User: The target is a TrkA C-terminal domain-containing protein from Dinoroseobacter, possibly just one domain of it: MTLPETFPAGKVSGLDLPRDTRPVARIRDGVEALADPETELCPGDCLLLAGTPDALETAAKALKDA

The starting binder is an antibody Fv, with heavy and light chains: VH: QVQLQESGPGLVKPSETLSLTCTVSGGSIKRGVRFWGWIRQPPGKGLEWIGSIYGISTTFYNPSLKSRVTISVDTSKNQFSLKMNSMTAADTAVYYCARLSTVINPETGGVTSTYFEYWGQGTLVTVSS VL: QSALTQPPSVSGAPGQRVAISCTGSSAQIGDDNPVHWYQQLPRTAPKLLIYGNKERASGVPDRFSGSQSGTSASLVITGLQPEDEADYFCQSYDDNTDAEVFGTGTKVTVL

The predicted pose of the binder on its target:
């Protein structure tokens, strides 16, 4: 899931995600990093999420609409 | 620090629609993807979650109220709103807006829950003929 | 029933310990349903005290503590102060109804 241009840069720990989701990895320019609480997220990063199908759909819709 | 303020009419006639607005200051609804919510409390009674909005359009409603509730965001005014149709005397309550936050299990990194971190001061809505 | 159950009232003298229980179904309180606690002083909005079972919100004194076991949670106030006289509510998520649920509320009286 690619973070939109309007996404404020910040740490994974500052990201609100739906119940039953888990941030797994950030992919930036083809480089994968773990999505630890201190990992920085910027617009254009790809965020890999795990979770239930309904929770993932909720997260994807909200991030896409942002 | 984020601050929230409810606004809207204090008196609503039975069968009419309640419309409340929450103005957010010290933070941006447009910036980031956050949970914003509405809670009510009848005088002298407990708290009831009405619904929440995640980001600008994804809504979650209390099943007992879902058929008559709409929550929306106006990013240009940094506001979110509650509409509740078909008001009755049982809907007389203090209405609060709030910003929710998530709980993460530190061992798995998974989101387990949400809680109400910042609350508005509340506005009394009376339903009376 | 969707509400979490709390005792209607508890009381204690200044300096004493009081405990407030919060009980629910296995869909409401458990390993994946942490409990949060709010204080509501008279004629004011609720204020967050404890989140995630045991984490104190910013500015909350350490005489407030929370715990969760099985389908029950507990808020403990030690060194009870006159300003602790308030209503206290627990809150969790109900997996069966997909709703945020609050407890019935407990009035703490300081004697």
């Amino acid at each position: 899931m690619t973070l939109p241009e309007t996404f404020p840069a910040g740490k994974v720990s500052g990201l609100d995600l739906p119940r039953d989701t888990r941030p797994v990895a950030r992919i930036r320019d083809g480089v994968e990093a773990l999505a630890d609480p201190e990992t920085e997220l910027c617009p254009g990063d790809c965020l890999l999420l795990a979770g239930t199908p309904d929770a993932l759909e909720t997260a994807a819709k909200a991030l896409k609409d942002a | 620090q984020v601050q929230l303020q409810e606004s809207g009419p204090g008196l609503v006639k039975p069968s009419e629609t309640l419309s409340l607005t929450c103005t957010v200051s010290g933070g941006s609804i447009k910036r980031g993807v956050r949970f914003w919510g509405w809670i009510r409390q009848p005088p002298g009674k407990g708290l009831e979650w009405i619904g929440s909005i995640y980001g600008i359009s994804t809504t979650f409603y209390n099943p007992s109220l879902k058929s008559r509730v709409t929550i929306s965001v106006d990013t240009s005014k940094n506001q979110f709103s509650l509409k509740m149709n078909s008001m009755t005397a049982a809907d007389t309550a203090v209405y609060y807006c709030a910003r929710l936050s998530t709980v993460i299990n530190p061992e798995t990194g998974g989101v387990t829950s949400t809680y109400f971190e910042y609350w508005g001061q509340g506005t009394l809505v009376t339903v009376s003929s | 029933q969707s509400a979490l159950t709390q005792p209607p009232s508890v009381s204690g003298a200044p300096g004493q310990r009081v405990a407030i229980s919060c009980t629910g179904s296995s869909a409401q309180i458990g390993d994946d349903n942490p409990v949060h606690w709010y204080q509501q002083l008279p004629r004011t909005a609720p204020k967050l005290l404890i989140y995630g079972n045991k984490e104190r919100a910013s500015g909350v004194p350490d005489r407030f503590s929370g715990s969760q076991s099985g389908t029950s949670a507990s808020l403990v106030i030690t060194g009870l102060q006159p300003e602790d006289e308030a209503d206290y509510f627990c809150q969790s998520y109900d997996d069966n109804t997909d709703a945020e649920v609050f407890g019935t509320g407990t009035k703490v009286t300081v004697l």

Where do they meet?

Advisor: The site centres on the target's loop and strand from Gly14 to Thr21, beside a helix carrying Thr58, Ala62 and Asp65. The heavy chain supplies most contacts, while the light chain reaches target Arg19. Numbering runs sequentially along each chain, not by an antibody scheme. All structures and binding changes here are computed predictions, not laboratory measurements.

User: Heavy Ser113, in CDR-H3, only grazes target Arg19. Should I expect Ser113Gly to leave binding intact, or change it?

Advisor: Change it, for the better, by the prediction, so this becomes the working design. Glycine stays just as marginal to Arg19, so contacts don't explain the gain. A more flexible backbone may help the loop settle.

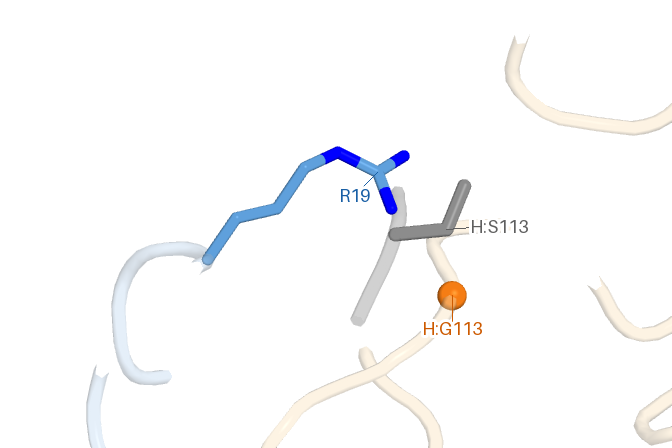
Heavy Ser113Gly near target Arg19, with the old side chain gray, the new one orange and target residues blue. Here and below, any dashes link polar atoms that lie close in one sampled model; some don't hold up in repeat predictions, and the text doesn't count them.

User: I'm thinking about heavy Lys30Arg, Gly32Ile and Thr108Val. Lys30 skims target Asp65 and Ala66, Gly32 skims Pro8, and Thr108 skims Arg22. Worth it?

Advisor: Probably not; binding is predicted to fall. The new residues keep the same faint contacts. Branched isoleucine may restrict CDR-H1 where glycine lets it bend, but this candidate can't separate the three changes.

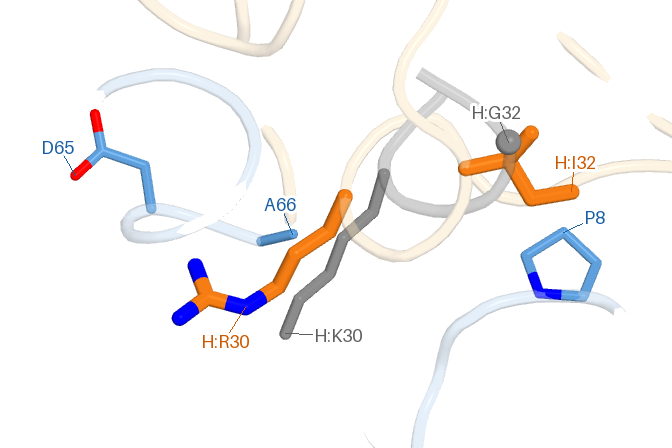
Heavy Lys30Arg and Gly32Ile with target Pro8, Asp65 and Ala66.

User: Heavy Val33 rests on target Ala62 and Leu63. Heavy Tyr54 hydrogen-bonds to the target's Asp16 backbone and lies against its Pro18, Thr58 and Ala62. Is Val33Leu with Tyr54Glu predicted to bind more strongly?

Advisor: No, it is predicted to bind far more weakly, and no reliable bound arrangement emerges. Glutamate trades a ring bridging loop and helix for a negative charge near target Asp16, and leucine may crowd the helix. Either could be responsible.

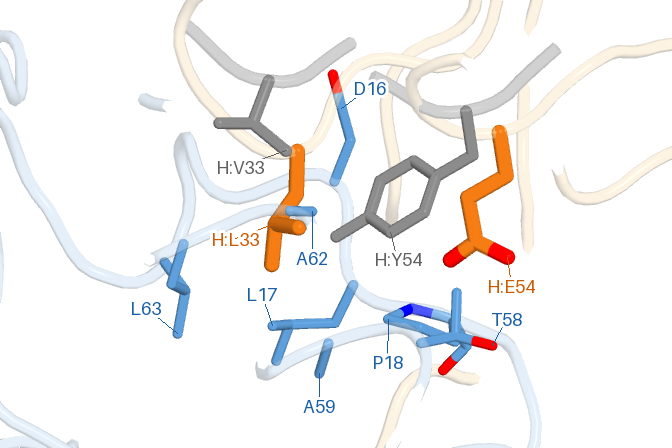
Heavy Val33Leu and Tyr54Glu with target Asp16, Pro18, Thr58, Ala62 and Leu63.

User: Should I expect heavy Val33Ala with Ile56Leu to leave binding intact, or change it? Val33 sits on target Ala62 and Leu63, and Ile56 leans on target Asp65.

Advisor: Change it, with a predicted gain, and both join the working design. The new residues keep the same partners. A smaller side chain at heavy 33 may fit the helix more closely, or leucine may sit better against Asp65; neither is tested alone.

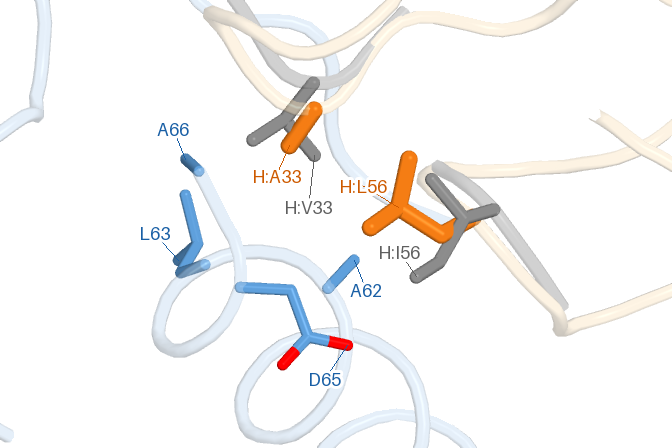
Heavy Val33Ala and Ile56Leu with target Ala62, Leu63, Asp65 and Ala66.

User: Heavy Gly110 lies at the fringe of target Thr21 and Arg22. Is Gly110Leu worth it?

Advisor: Not for binding; no change is expected, and glycine stays. Leucine reaches target Asp20, and heavy Ile104 meets target Pro23. There seems to be room here, but filling it with leucine brings no clear benefit.

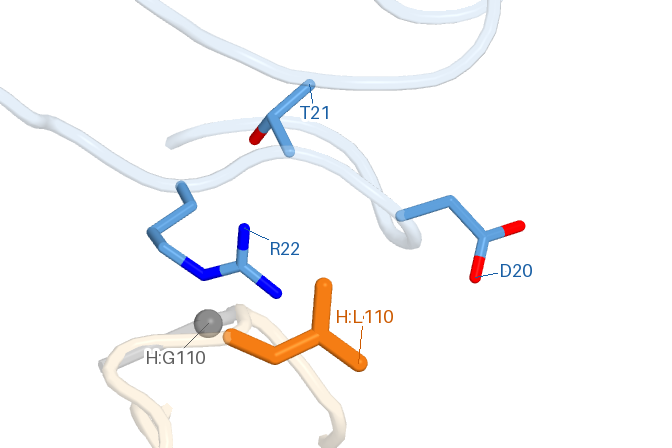
Heavy Gly110Leu beside target Asp20, Thr21 and Arg22.

User: Heavy Gly32 brushes target Pro8 and Ala66. Heavy Arg34 forms a salt bridge with target Asp16 and a hydrogen bond to the Gly14 backbone. Is Gly32Met with Arg34Tyr predicted to bind more strongly?

Advisor: No, much more weakly in the model. Methionine settles on target Pro8 and Leu15, but tyrosine hardly reaches Asp16, and heavy Ala33 loses target Leu63. Losing the charge pair and disturbing the loop at glycine could both contribute.

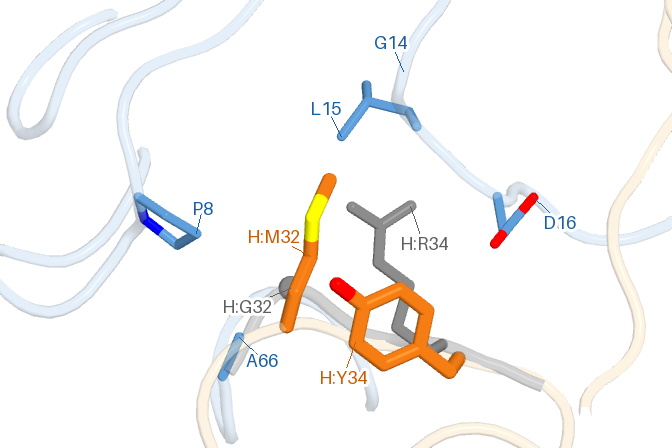
Heavy Gly32Met and Arg34Tyr with target Pro8, Gly14, Leu15 and Asp16.

User: Three heavy glycines make only glancing contact: Gly32 with target Pro8 and Ala66, Gly55 with Ala62, and Gly113 with Arg19. Should I expect Gly32Ser, Gly55Tyr and Gly113Arg together to leave binding intact?

Advisor: Expect a large predicted loss, with no dependable placement on the target. All three heavy loops give up a flexible residue. Tyrosine may also crowd the helix, and arginine may repel target Arg19, though the individual effects are unresolved.

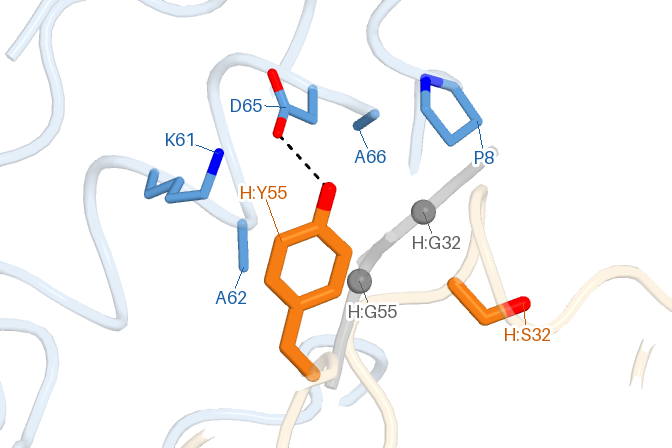
Heavy Gly55Tyr and Gly32Ser with target Pro8, Lys61, Ala62, Asp65 and Ala66.

User: I'm considering heavy Arg34Thr and Thr112Asn with light Tyr93Gln. Arg34 holds target Asp16 and Gly14, Thr112's backbone hydrogen-bonds to target Arg19, and Tyr93 rests against that arginine. Worth it?

Advisor: Probably not; weaker binding is predicted. Heavy Thr34 and Asn112 keep only faint contact. Light Gln93, Asp32 and Asp95 make polar contacts with target Arg19, and heavy Arg99 pairs with target Asp16, but these apparently don't compensate. Threonine's short reach and lack of charge are plausible causes, though not isolated.

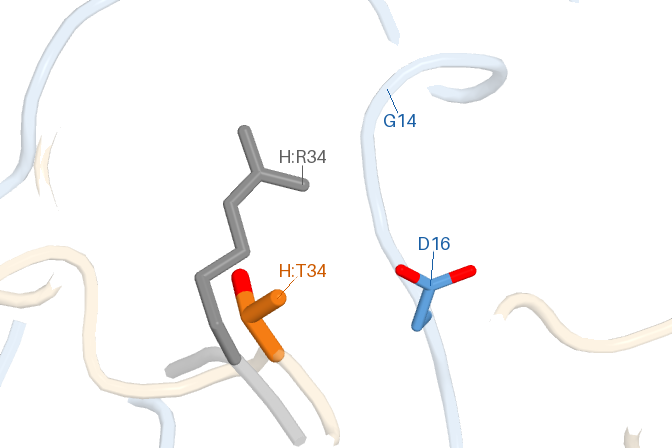
Heavy Arg34Thr near target Gly14 and Asp16.

User: Is heavy Gly32Ser alone predicted to bind more strongly? The glycine just skirts target Pro8 and Ala66.

Advisor: No, the prediction is far weaker binding. Serine makes no lasting target contact, and neighbouring heavy Ala33 loses target Leu63. Since even a small side chain is costly, the loop probably needs a backbone shape that glycine allows. That could also contribute to the losses in the other candidates replacing it.

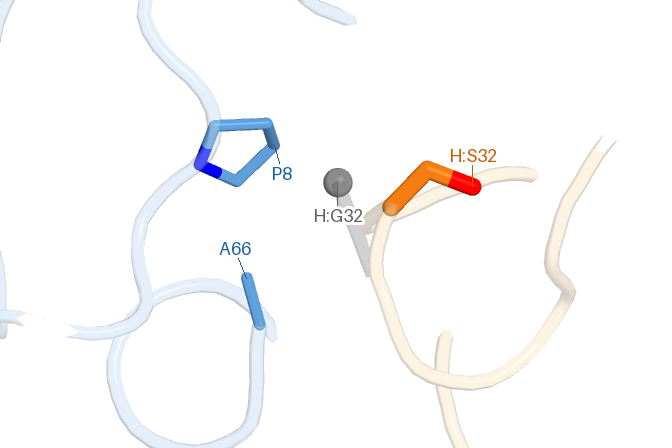
Heavy Gly32Ser near target Pro8 and Ala66.

User: In the working design, heavy Ser57 hydrogen-bonds to target Lys61, heavy Thr58 contacts the target's own Thr58, and heavy Gly109 grazes target Arg22 and Pro23. Should I expect Ser57Asn, Thr58Ser and Gly109Val to change binding?

Advisor: They leave it about intact in the model and aren't kept. Heavy Asn57 and Ser58 loosen from the helix, and heavy Arg31 loses target Pro8. Meanwhile, heavy Val109 meets target Pro23, heavy Ile104 meets Val12, and heavy Thr102 bonds to the Leu15 backbone. Gains and losses may cancel.

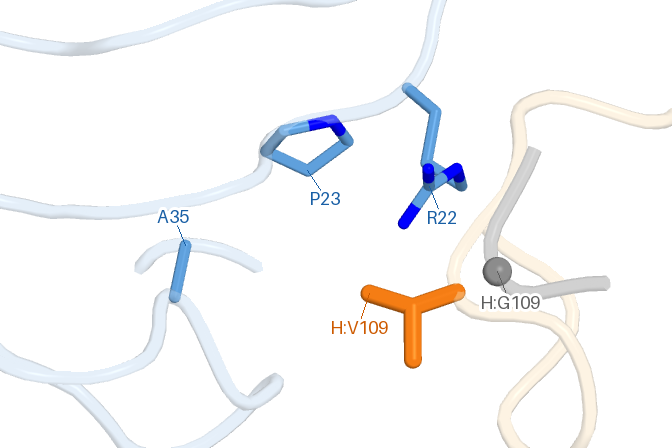
Heavy Gly109Val with target Arg22, Pro23 and Ala35.

User: Heavy Tyr54 bonds to the target's Asp16 backbone and covers its Asp16, Pro18, Thr58 and Ala62. Heavy Leu56 touches target Asp65. Is Tyr54Ile with Leu56Val worth it?

Advisor: Probably not; predicted binding drops sharply, and the model finds no convincing complex. Isoleucine lacks tyrosine's flat ring and hydroxyl, and valine shortens the reach toward Asp65. Both candidates lacking Tyr54 fare this way, suggesting that it matters, although each carries a second change.

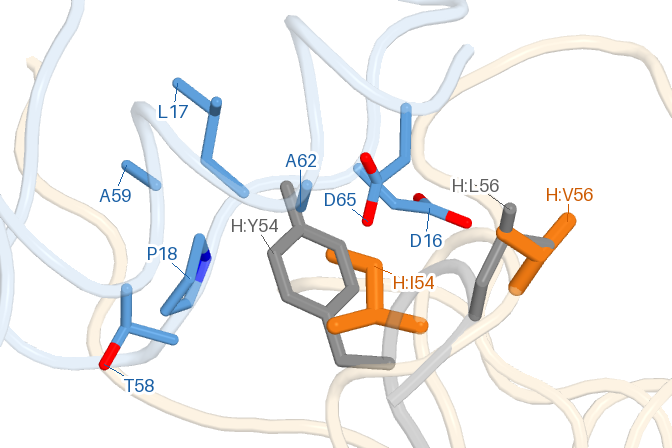
Heavy Tyr54Ile and Leu56Val with target Asp16, Pro18, Thr58, Ala62 and Asp65.

User: Heavy Thr58 sits against target Thr58. Is the heavy Thr58Leu variant predicted to bind more strongly?

Advisor: No, it appears to bind far more weakly. Leucine keeps that contact, but others shift. Heavy Arg31 loses target Pro8, heavy Arg34 its Gly14 bond, and heavy Leu56 its contact with Asp65, despite new contacts to target Val12, Leu15 and Leu17. Smaller serine appears tolerated in a combined change, so leucine's bulk may displace the binder.

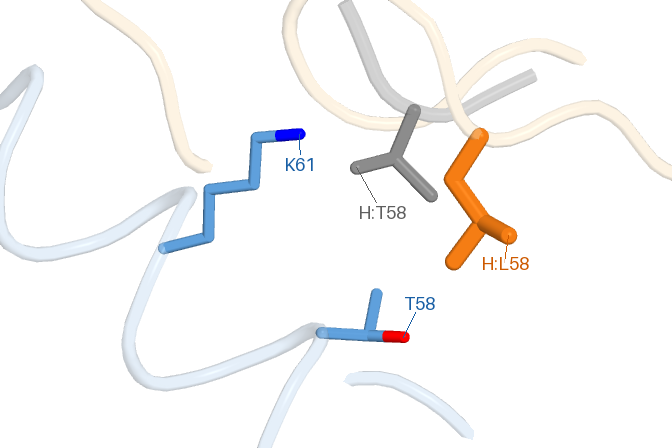
Heavy Thr58Leu beside target Thr58 and Lys61.

User: Should I expect heavy Ser101His, Gly110Val and Val111Thr to leave binding intact, or change it? Ser101 skims target Asp16, and Gly110 skims Thr21 and Arg22. Val111 lies on target Leu17, Pro18 and Arg19, pairing its backbone with Asp20 and Thr21.

Advisor: Change it, for the better as modelled, and all three enter the working design. Heavy His101 touches target Gly14 and hydrogen-bonds to Asp16 and the Ser13 backbone, while heavy Thr102 swaps an Asp16 bond for one to the Leu15 backbone. Heavy Val110 rests on target Asp20 and Arg22. Heavy Thr111 keeps valine's contacts and adds hydrogen bonds to target Thr21. Threonine offers valine's shape plus a hydroxyl, which plausibly suits this polar strand edge, but the credit can't be divided.

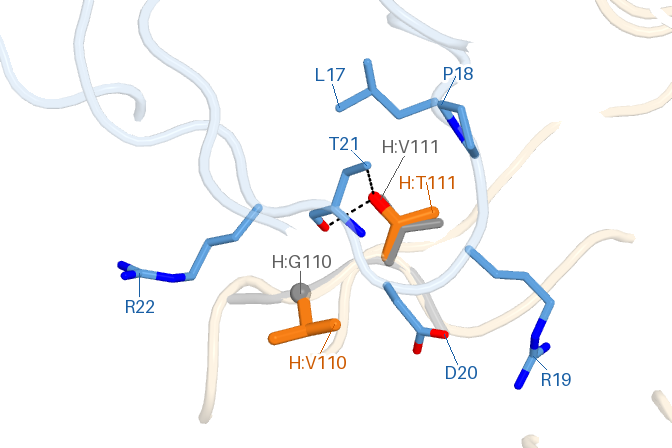
Heavy Val111Thr and Gly110Val along target Leu17 to Arg22.

User: I'm thinking about heavy His101Ser and Asn105Asp with light Gly30Ser. His101 engages target Ser13, Gly14 and Asp16; the other two have no stable target contact. Worth it?

Advisor: Not for binding; the prediction is about level, so the working design stands. Heavy Ser101 hardly touches target Asp16, and the other two stay clear. Heavy Thr102 rearranges its bonds, and heavy Thr114 and light Glu100 engage target Arg19, perhaps compensating. Histidine's contacts look dispensable.

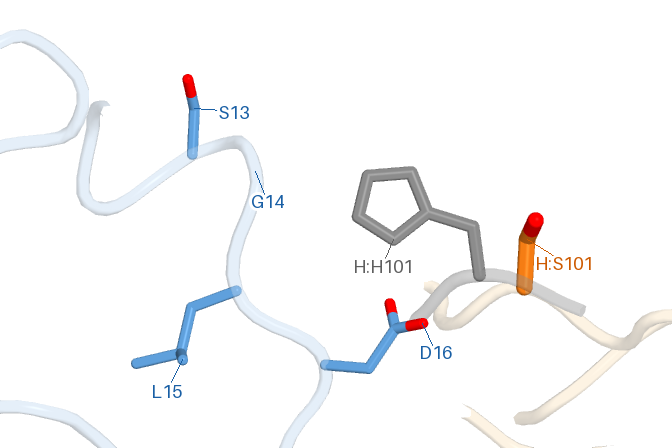
Heavy His101Ser near target Ser13, Gly14, Leu15 and Asp16.

User: Heavy Pro106 has no consistent contact with the target. Is Pro106Glu predicted to bind more strongly?

Advisor: No, it appears comparable and isn't carried forward. Glutamate also stays off the target, which probably explains the tolerance. Two hydrogen bonds disappear without evident cost: heavy His101 to target Ser13, and light Asp32 to target Arg19.

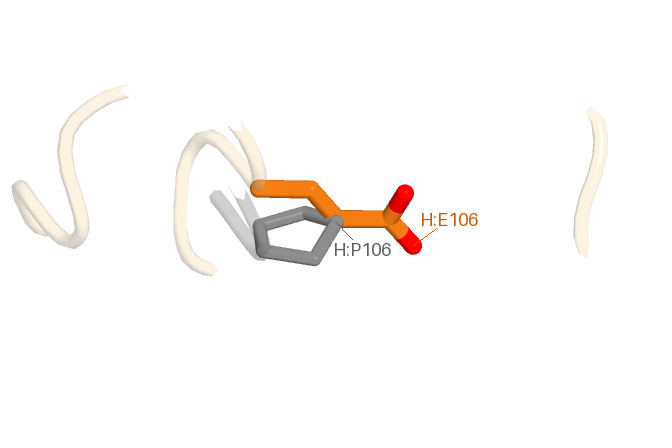
Heavy Pro106Glu, with no target residue close enough to be drawn.

User: Heavy Phe35 nestles against target Asp16 and Leu17. Should I expect Phe35Tyr to leave binding intact, or change it?

Advisor: Change it, for the worse, according to the prediction. Tyrosine bonds to the target's Leu17 backbone, and heavy His101 and Thr102 gain Asp16 contacts. However, heavy Arg34 loses both its Asp16 salt bridge and its Gly14 bond, and His101 loses target Ser13. Accommodating the hydroxyl seems to disturb more valuable interactions.

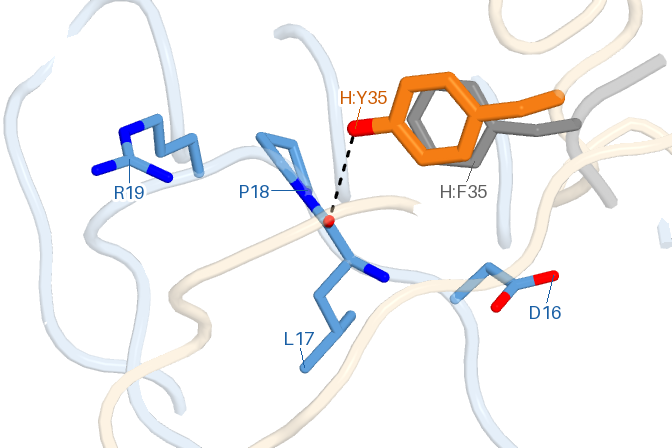
Heavy Phe35Tyr with target Asp16, Leu17, Pro18 and Arg19.

User: How about heavy His101Ser and Pro106Glu with light Glu55Lys? Only His101 steadily contacts the target, at Ser13, Gly14 and Asp16. Worth it?

Advisor: Not for binding; little change is expected, and they aren't kept. Heavy Ser101 just grazes target Asp16, and the other two remain out of contact. Heavy Thr102 gains an Asp16 bond but loses those to the Leu15 and Leu17 backbones, and heavy Ile104 leaves target Pro23. With histidine again dispensable, the earlier predicted gain more likely comes from heavy Val110, Thr111 or both.

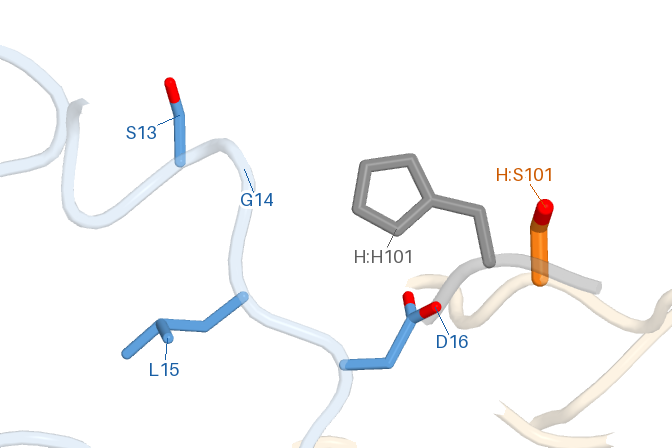
Heavy His101Ser beside the target stretch from Ser13 to Asp16.

User: Which design comes out best overall?

Advisor: The working design carrying heavy Val33Ala, Ile56Leu, Ser101His, Gly110Val, Val111Thr and Ser113Gly: VH: QVQLQESGPGLVKPSETLSLTCTVSGGSIKRGARFWGWIRQPPGKGLEWIGSIYGLSTTFYNPSLKSRVTISVDTSKNQFSLKMNSMTAADTAVYYCARLHTVINPETGVTTGTYFEYWGQGTLVTVSS VL: QSALTQPPSVSGAPGQRVAISCTGSSAQIGDDNPVHWYQQLPRTAPKLLIYGNKERASGVPDRFSGSQSGTSASLVITGLQPEDEADYFCQSYDDNTDAEVFGTGTKVTVL

It is predicted to bind far better than the start, with moderate confidence in the modelled interface.

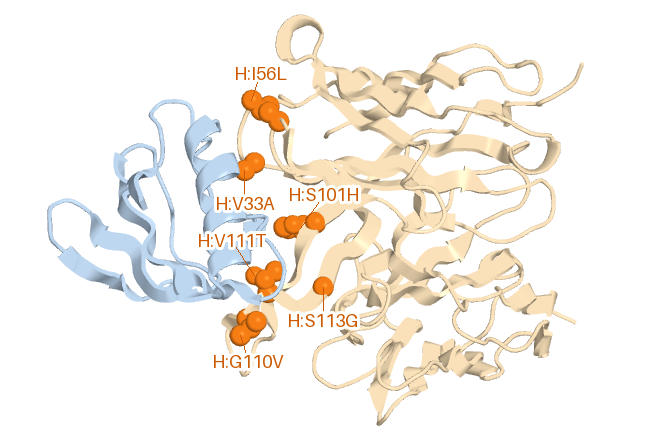
The whole final complex, with the target pale blue, the binder pale orange and side chains that differ from the start as orange spheres.

User: What does this target want from a binder?

Advisor: The predictions favor a firm hold around target Asp16, with positively charged heavy Arg34, nonpolar aromatic heavy Phe35, and heavy Tyr54 spanning loop and helix. Along the target's strand they favor backbone pairing through heavy Thr111, with Val110 beside it. Light Tyr93 and Asp95 give target Arg19 a ring and a counter-charge.

Against the helix, they favor compact residues at heavy 33 and 58, with leucine at 56. Glycine suits heavy 32 and 113, probably for loop shape, while heavy 101 and 106 are more forgiving.

They argue against replacing heavy Gly32, Arg34 or Tyr54, though the last two are only tested in combination, and against bulk at heavy 58 or a hydroxyl at heavy 35. An added contact is a poor trade when it dislodges those around target Asp16.